The target is a heme-degrading domain-containing protein from Bacillota: MDKHQVIQDEQKVVFNEFTHELGFKIAQRIIEKVKERQLKSVGVRILFDDLLVFQYLMDGKSEDNWLKRKEKTVLDSGHSSLYVFFHQEDYKDWLNDEQYAVCGGGFPIIINDEVRGVIGVSGLKHDEDHALLTETVREFI

Starting antibody Fv, with heavy chain (HC) and light chain (LC) each numbered sequentially: VH: EVQLVESGGGLVQPGGSLRLSCAASGFILIRSYMNWVRQAPGKGLEWVSWISGRKGTTYYADSVKGRFTISRDNAKNSLSLQMNSLRDEDTAVYYCARSIHTEFSRTVAVWGQGTTVTVSS VL: DIQMTQSPSSVSASVGDRVTITCRASQGIDDKLAWYQQKPGKAPKFLIYAASILFSGVPSRFSGSGSGTDFTLTISSLQPEDFATYYCLQSYDDAYTFGGGTKVEIK

Co-folded model of the target and the binder:
């Protein structure tokens, strides 16, 4: 995963429409893949139009605030949290600030070039969180 | 600009006490893990203690546990290290340092210039 | 405590040389390793975190690699300003541990 792949993800992983039911299906699919691949437990969080649609923590995943930090990172930057990681020079103080997560696993819900929400995954290595998230979303768009 | 300025070092006899301070500017101290790291003359670096951001959880190296207390004053945006029951081996330059903290990494990143503590009789 | 063993303790090299410094952990620490540069009389300078990620503003001639127990800092083409002592730090557990340091001397 490199800087160019992340930019491409943000350009291609976009929605024509998004519903709470679609978000729930995406989250379920992420959890299924984690189980199928015998990966470490994850948490999934979805915010749309300022409403918490879904948050689920698999058995063994603790509430450690990383999902909310990734969410704030996406909302305040307008980009995925992995994009922010690869553009650290533009977000220097964020790496040192506990409000933000300068690491992958947060991704914007983009409709008509507008960030309408955030899908977050926490629990794997940060590029793996991003890859699992975007790979799964691509199945639904 | 982020700056960390340590003060309070000096000469003290074994068994004595000192309080080190670290003035932070360019960031809000409570939003970061903060550290003390020391370096004895001619020796390598030794991590001493950290304090978490808003929660204020602390952790200490075994060599100083029970004798040193890390704390911060949010109103003054400053970090402190209270050092009690000082020993010859506590002689060092003491650095105040700010952590980076991501989901995959928490470590010492931005350093002050240090203050010298000498413990001798 | 997790012990960190750095090698070599010192190295002499010429400008333009490739310099490699290693750090070994007494147990697996995933990628929870950082590298620092310290010049005489100065505070340490942060170079690399998570074993391989360059901190903002660090020259690209510096690189880090490794995971688990064995880690390497590489300077691809040594410059006069790279004369310094280099330290690794593990932050896998709550009690952080530095390596013993490697002094890089320019011939």
């Amino acid at each position: 995963m490199d800087k160019h792949q992340v930019i491409q993800d943000e350009q291609k992983v976009v929605f024509n429409e998004f519903t709470h039911e679609l978000g729930f299906k995406i989250a379920q699919r992420i959890i299924e893949k984690v189980k199928e691949r015998q990966l470490k437990s994850v948490g999934v969080r979805i915010l749309f139009d300022d409403l918490l649609v879904f948050q689920y923590l698999m058995d063994g995943k603790s509430e450690d605030n990383w999902l909310k930090r990734k969410e704030k990172t996406v909302l305040d930057s307008g980009h995925s949290s992995l994009y922010v990681f690869f553009h650290q020079e533009d977000y220097k103080d964020w790496l040192n600030d506990e409000q933000y997560a300068v690491c992958g696993g947060g991704f914007p819900i983009i409709i008509n070039d507008e960030v309408r929400g955030v899908i977050g995954v926490s629990g794997l290595k940060h590029d793996e969180d991003h890859a699992l998230l975007t790979e799964t979303v691509r199945e639904f768009i | 600009e982020v700056q960390l300025v340590e003060s309070g070092g000096g000469l003290v006899q074994p068994g004595g006490s000192l309080r080190l301070s670290c003035a932070a500017s360019g960031f809000i101290l409570i939003r970061s893990y903060m550290n003390w790291v020391r370096q004895a003359p001619g020796k390598g670096l030794e991590w001493v203690s950290w304090i978490s951001g808003r929660k204020g959880t602390t952790y200490y190296a075994d060599s100083v546990k029970g004798r040193f207390t890390i704390s911060r004053d949010n109103a003054k945006n400053s970090l402190s290290l209270q050092m009690n029951s000082l020993r010859d081996e506590d002689t060092a330059v003491y650095y105040c340092a700010r952590s980076i903290h991501t989901e995959f990494s928490r470590t010492v990143a931005v350093w002050g210039q240090g203050t010298t503590v000498t413990v001798s009789s | 405590d997790i012990q960190m063993t750095q090698s070599p303790s010192s190295v002499s090299a010429s400008v333009g040389d490739r310099v490699t410094i290693t750090c070994r952990a007494s147990q697996g620490i995933d990628d929870k390793l950082a590298w620092y540069q310290q010049k005489p009389g100065k505070a340490p300078k942060f170079l690399i975190y998570a074993a391989s990620i360059l901190f903002s503003g660090v020259p690209s001639r510096f690189s880090g690699s490794g995971s688990g127990t064995d880690f390497t800092l590489t300077i691809s083409s040594l410059q006069p300003e790279d004369f310094a002592t280099y330290y690794c730090l593990q932050s896998y557990d709550d009690a952080y541990t530095f390596g013993g340091g490697t002094k890089v001397e320019i011939k």

All structures and binding outcomes here are predictions drawn from a modeled interface, not measurements.

## Mutant 1

Problem: With the starting design as the reference, how do HC R31->H and HC I100->N fare together?

Solution: The mutant scores below the reference. It trades a long, positive side chain in CDR-H1 for a ring and makes a hydrophobic CDR-H3 position polar. Neither design has a reliable placement on the target, so contacts cannot explain the difference.

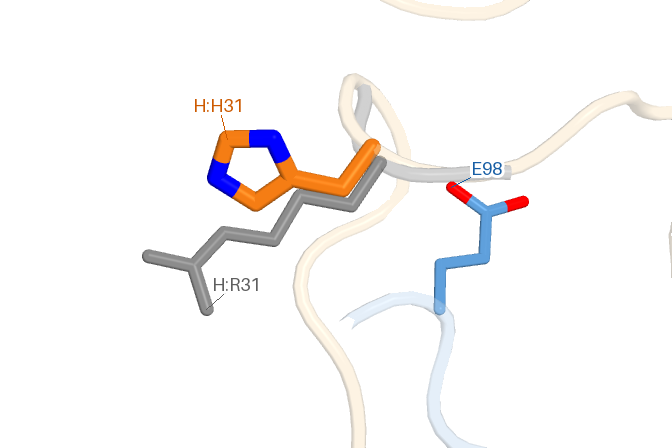
HC R31->H near target E98, with the old binder laid onto the new pose, the old side chain gray, the new one orange and the target's residues blue. Throughout, dashed lines are the polar contacts of just the one model drawn; some don't hold up in repeat predictions, and the text doesn't count them.

## Mutant 2

Problem: What follows from HC R98->S and HC H101->E, both in CDR-H3?

Solution: This pair scores below the reference and is dropped. Losing arginine and gaining glutamate makes the loop more negative, but the modeled complex is too uncertain to tie that shift to any target residue.

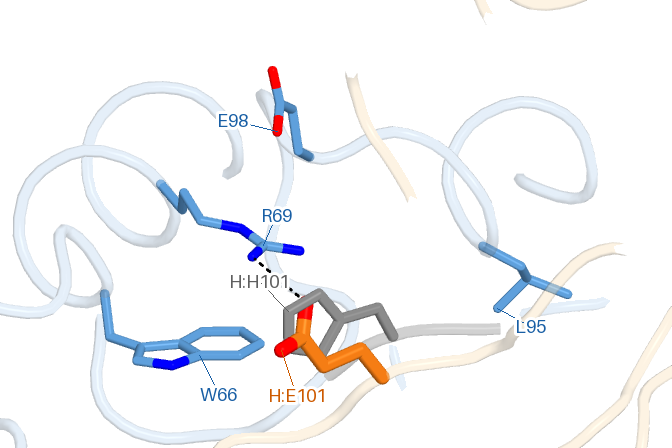
HC H101->E with target W66, R69, L95 and E98.

## Mutant 3

Problem: What if HC H101->E is paired with HC R98->L?

Solution: The result again scores below the reference. Neither polar serine nor hydrophobic leucine helps in this pairing. Both mutants lack a dependable pose and share the glutamate, so neither position can be blamed alone.

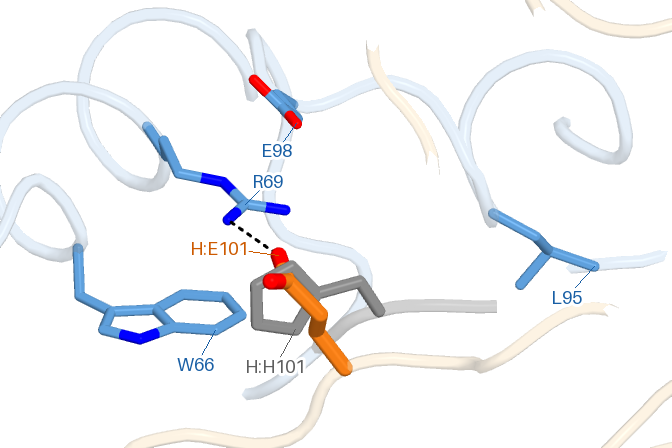
Target W66, R69, L95 and E98 around HC H101->E.

## Mutant 4

Problem: How does the design respond to HC F27->N and HC S32->R in CDR-H1?

Solution: It scores below the reference. An aromatic ring gives way to an amide, and a small hydroxyl side chain to a long, charged one. Where the antibody sits remains unclear, and so does the cause.

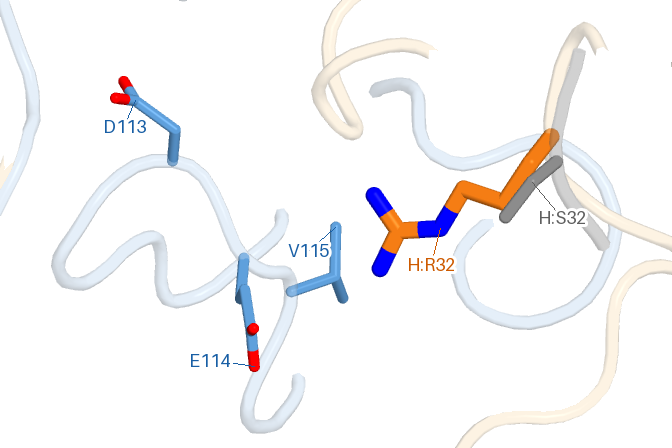
HC S32->R near target D113, E114 and V115, with the old binder overlaid on the new pose.

## Mutant 5

Problem: Where do the CDR-H3 replacements HC I100->V and HC E103->W leave the design?

Solution: Together they score below the reference. Valine shortens a hydrophobic side chain, while tryptophan puts a bulky ring in place of an acid. There are no trustworthy contacts to interpret.

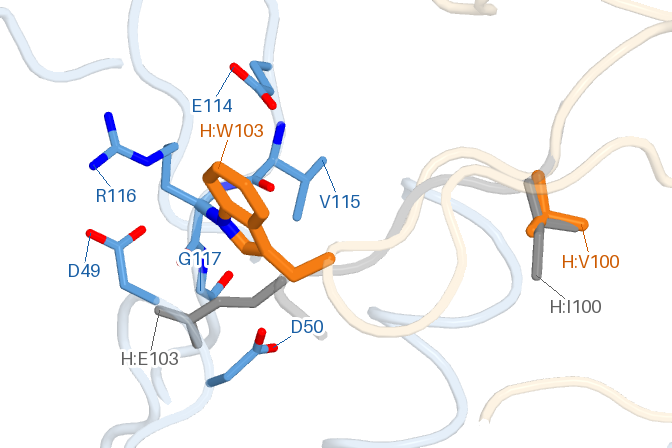
HC E103->W and HC I100->V near target D49, D50 and E114 to G117, with the old binder overlaid on the new pose.

## Mutant 6

Problem: What is the effect of HC G53->N in CDR-H2 with HC E103->Q in CDR-H3?

Solution: The combination scores below the starting design, which remains the reference. One replacement adds a side chain to a flexible position and the other removes a charge. With the pose unresolved, neither has a clear structural consequence.

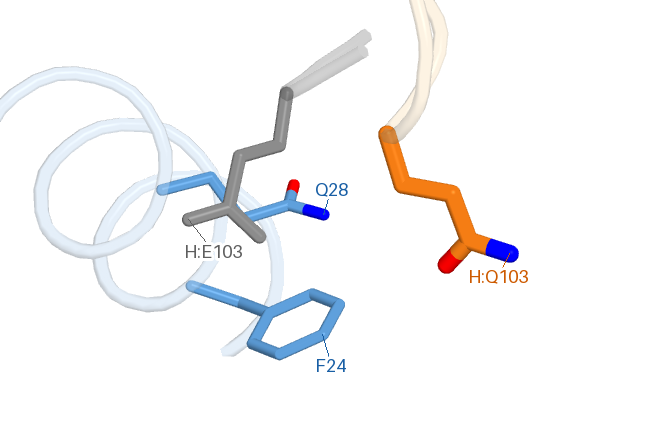
HC E103->Q near target F24 and Q28, with the old binder overlaid on the new pose.

## Mutant 7

Problem: How does HC R31->N in CDR-H1 compare with the reference?

Solution: It scores far above it and becomes the new reference. With arginine, the antibody has no reliable placement. Now HC N31 rests against target Q99, and its backbone hydrogen bonds to the backbone of target E98.

That bond needs no particular side chain, so the likely benefit is fit: a compact, neutral amide may let the loop approach more closely than arginine does. Histidine brings no such gain in mutant 1, although a second replacement clouds that comparison.

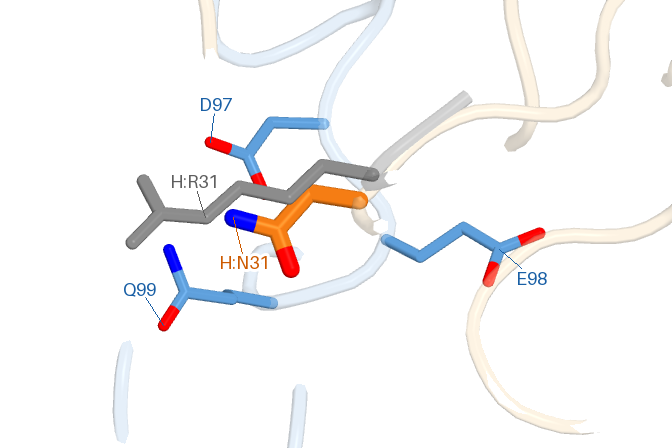
HC R31->N beside target D97, E98 and Q99.

## Mutant 8

Problem: What happens when HC E103->R reverses a charge in CDR-H3?

Solution: The mutant scores far below the reference. HC E103 forms a salt bridge with target K70, lies against target W66, and hydrogen bonds to target S122 and the backbone of target G123. With arginine, the pose becomes uncertain.

Nearby target D129 shares glutamate's charge and might seem to invite a positive residue. The result suggests that pairing with target K70 and accepting hydrogen bonds matter more than relieving that repulsion.

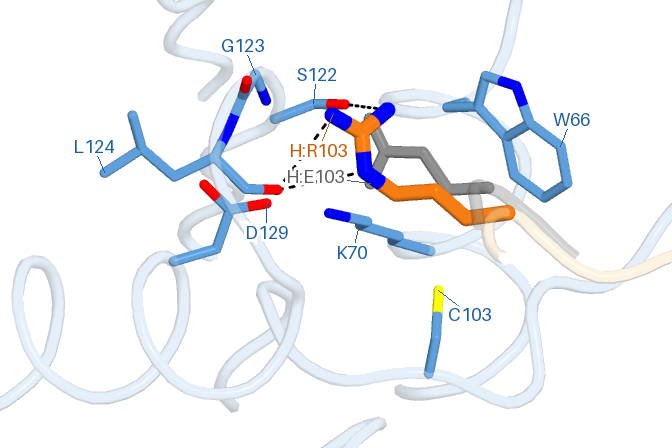
HC E103->R among target W66, K70, S122, G123 and D129.

## Mutant 9

Problem: How do HC H101->Y in CDR-H3 and LC F55->Y in CDR-L2 perform together?

Solution: They score above the reference, and both are carried forward. Like histidine, HC Y101 touches target W66 and uses its backbone to hydrogen bond with target R69 and the backbone of target L95. It gives up histidine's side-chain bond to target R69 but adds packing against target E98. LC position 55 contacts target L95 with either ring.

Tyrosine's longer reach at HC position 101 may contribute, but neither replacement is tested alone.

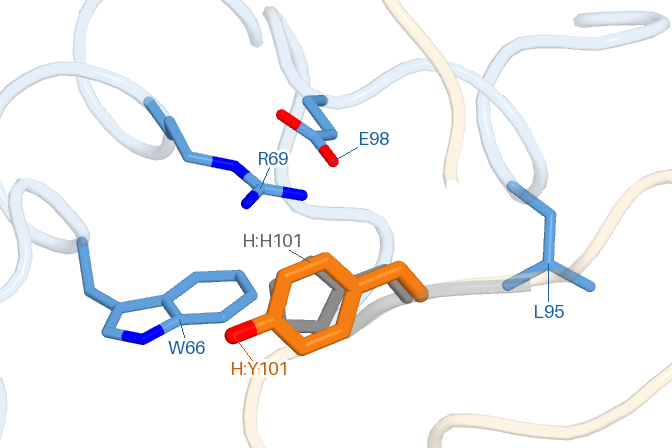
HC H101->Y with target W66, R69, L95 and E98.

## Mutant 10

Problem: What does HC F104->D do in CDR-H3?

Solution: Aspartate scores below the reference, so phenylalanine stays. The ring nestles against target F85, C103 and H126. Of these, aspartate keeps only target H126, adding a hydrogen bond to its backbone.

Elsewhere, LC D30 gains a salt bridge to target K125 and HC E103 gains contacts with target S122 and G123, while HC T102 loses target L95 and LC Y49 loses its bond to target Q88. The new, mostly polar contacts apparently do not repay the lost hydrophobic packing.

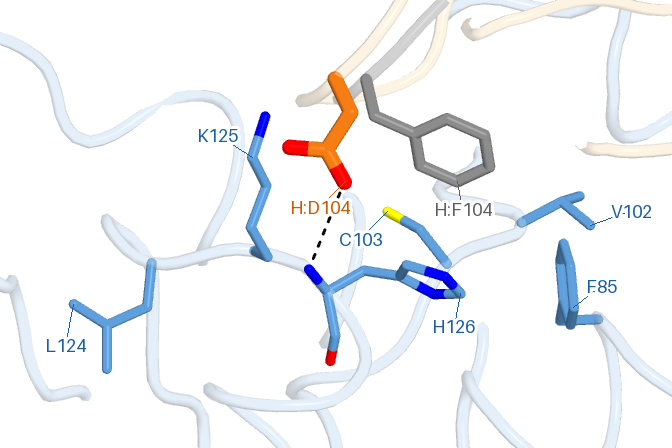
HC F104->D among target F85, C103, K125 and H126.

## Mutant 11

Problem: What comes of combining HC Y33->F in CDR-H1 with LC S56->R in CDR-L2?

Solution: The mutant scores about level with the reference, which is retained. HC Y33 packs against target E98, whereas phenylalanine, lacking the hydroxyl, only grazes it. LC S56 hardly reaches target E89, while arginine lies along target K92 and hydrogen bonds to its backbone. A loss and a gain may cancel, or both may matter little.

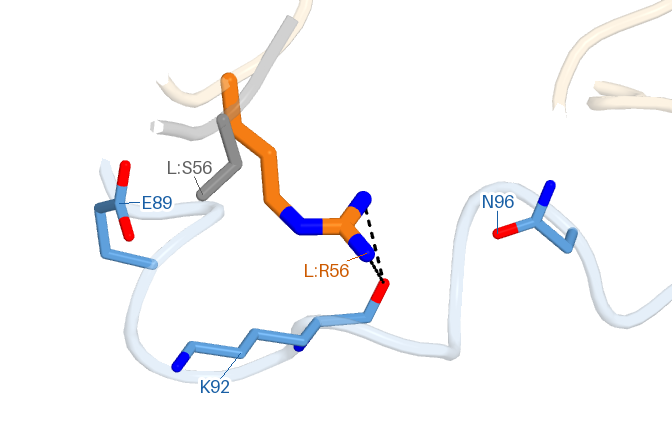
LC S56->R near target E89, K92 and N96.

## Mutant 12

Problem: How does HC S32->E in CDR-H1 affect the design?

Solution: It scores far below the reference. Serine hydrogen bonds to the backbone of target N96, whereas the glutamate mutant cannot be placed with confidence. Glutamate is longer, cannot donate a hydrogen bond as a hydroxyl does, and would bring negative charge toward target D97 and E98. Any of these could account for the drop.

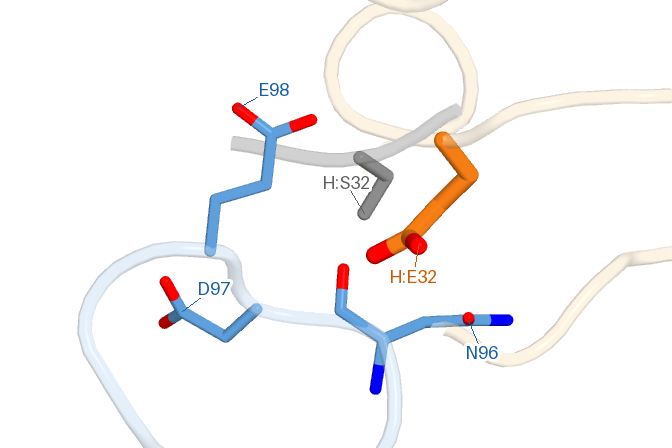
HC S32->E beside target N96, D97 and E98.

## Mutant 13

Problem: Where does HC I100->G in CDR-H3 rank?

Solution: Glycine scores far below the reference. Isoleucine makes hydrophobic contact with target L95, and without it the complex has no dependable pose. Removing the side chain probably both sacrifices that packing and loosens the loop. Mutants 1 and 5 are consistent with a preference for isoleucine, though neither isolates this position.

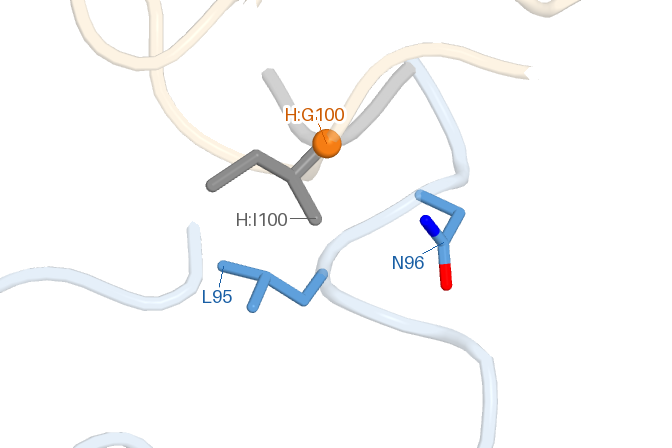
HC I100->G near target L95 and N96, with the mutant overlaid on the reference pose.

## Mutant 14

Problem: What does HC G53->N in CDR-H2 do on its own?

Solution: This mutant scores far below the reference. The glycine backbone hydrogen bonds to target E98, and with asparagine the antibody's position becomes unclear. A side chain may crowd this close approach or disfavor a backbone shape that glycine adopts easily.

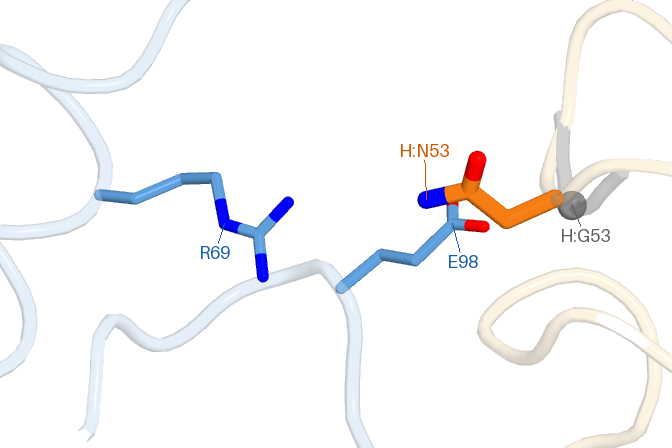
HC G53->N near target R69 and E98, with the mutant overlaid on the reference pose.

## Mutant 15

Problem: What results from HC A109->S in CDR-H3?

Solution: Serine scores above the reference, and this mutant takes its place. Alanine only brushes target N96, while the added hydroxyl hydrogen bonds to it. LC Y55 also gains a bond to target N96, and the backbone of HC S99 loses one. The exchange seems favorable, plausibly because serine offers the target amide a polar partner with little extra bulk.

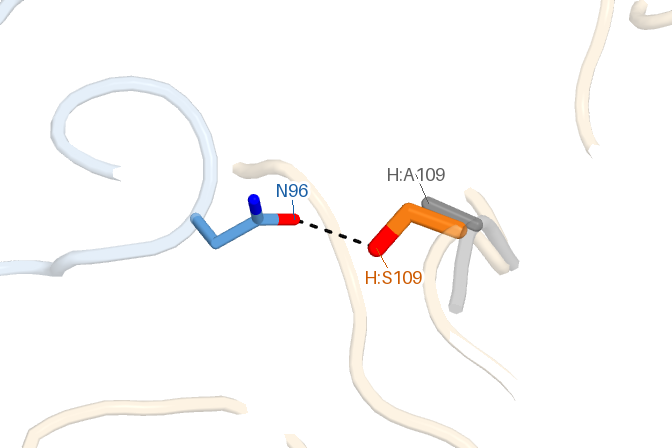
HC A109->S beside target N96.

## Mutant 16

Problem: How does HC Y33->R in CDR-H1 fare?

Solution: It scores far below the reference. Tyrosine lies against target E98, but arginine finds no stable target contact despite its complementary charge. HC T102 also loses its packing with target L95, and LC Y55 its bond to target N96, although HC Y101 gains a bond to target R69.

Since phenylalanine is tolerated in the paired mutant 11, an aromatic ring appears more useful here than a positive charge.

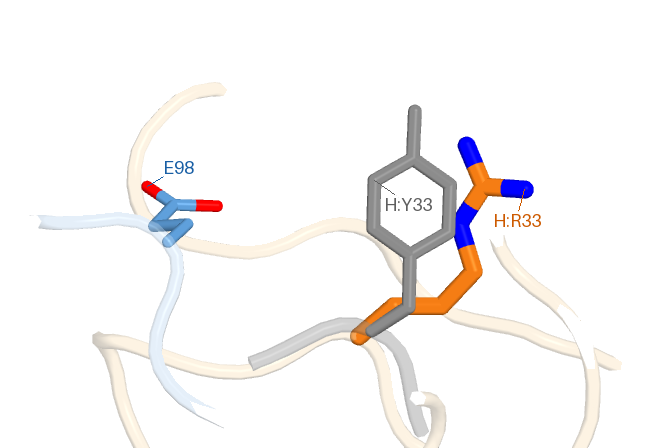
HC Y33->R beside target E98.

## Mutant 17

Problem: What happens when HC R98->K exchanges one positive side chain for another in CDR-H3?

Solution: Lysine scores far below the reference. Arginine forms a salt bridge with target D93 and leans on target N96. Lysine still touches target N96 and bonds to its backbone, but its salt bridge goes to target E98.

Meanwhile, HC N31 loses its contacts with target E98 and Q99, and HC S32 loses its bond to target N96. Added contacts from HC E103 to target S122 and G123 do not compensate. Lysine may be competing with CDR-H1 for the same partners, so conserving charge need not conserve the interface.

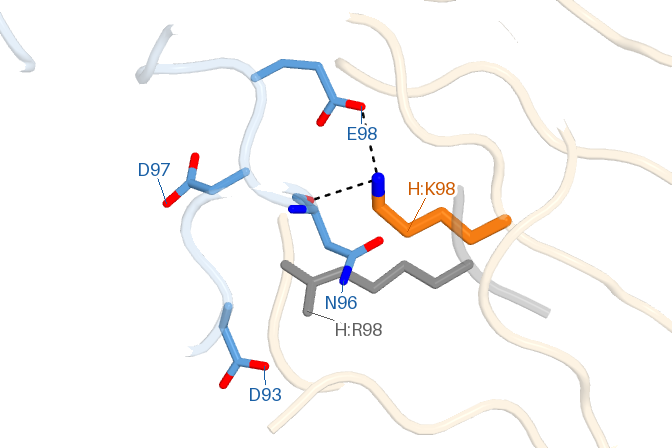
HC R98->K with target D93, N96, D97 and E98.

## What the predictions favor

The best design is mutant 15, which carries HC R31->N, HC H101->Y, HC A109->S and LC F55->Y. It scores far above the start and has a confidently predicted interface.

Its sequence: VH: EVQLVESGGGLVQPGGSLRLSCAASGFILINSYMNWVRQAPGKGLEWVSWISGRKGTTYYADSVKGRFTISRDNAKNSLSLQMNSLRDEDTAVYYCARSIYTEFSRTVSVWGQGTTVTVSS VL: DIQMTQSPSSVSASVGDRVTITCRASQGIDDKLAWYQQKPGKAPKFLIYAASILYSGVPSRFSGSGSGTDFTLTISSLQPEDFATYYCLQSYDDAYTFGGGTKVEIK

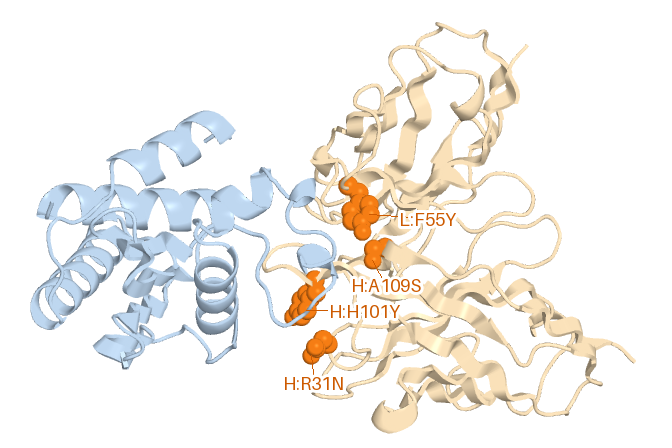
The whole final complex, with the target pale blue, the binder pale orange and side chains that differ from the start as orange spheres.

Along target D93 to Q99, the predictions favor compact residues at close approaches: asparagine at HC 31, serine at HC 32 and HC 109, and glycine at HC 53. They also favor arginine at HC 98 to reach target D93, and an aromatic ring at HC 33 against target E98.

On the hydrophobic surfaces, they favor rings and branched side chains. HC I100, HC T102, LC Y49 and LC Y55 surround target L95, HC F104 and LC I53 cover target F85, and HC Y101 spans target W66 and E98. Of these, HC T102, LC Y49 and LC I53 are never varied, so their roles rest on modeled contacts alone. Beside this packing, glutamate at HC 103 suits target K70 and S122.

For predicted binding, avoid enlarging HC G53, putting glutamate at HC 32, stripping the hydrophobic side chains from HC 100 or HC 104, or placing arginine at HC 31, HC 33 or HC 103 merely because a target acid is near. Even lysine at HC 98 is disfavored, which suggests that this target rewards shape and reach as well as charge.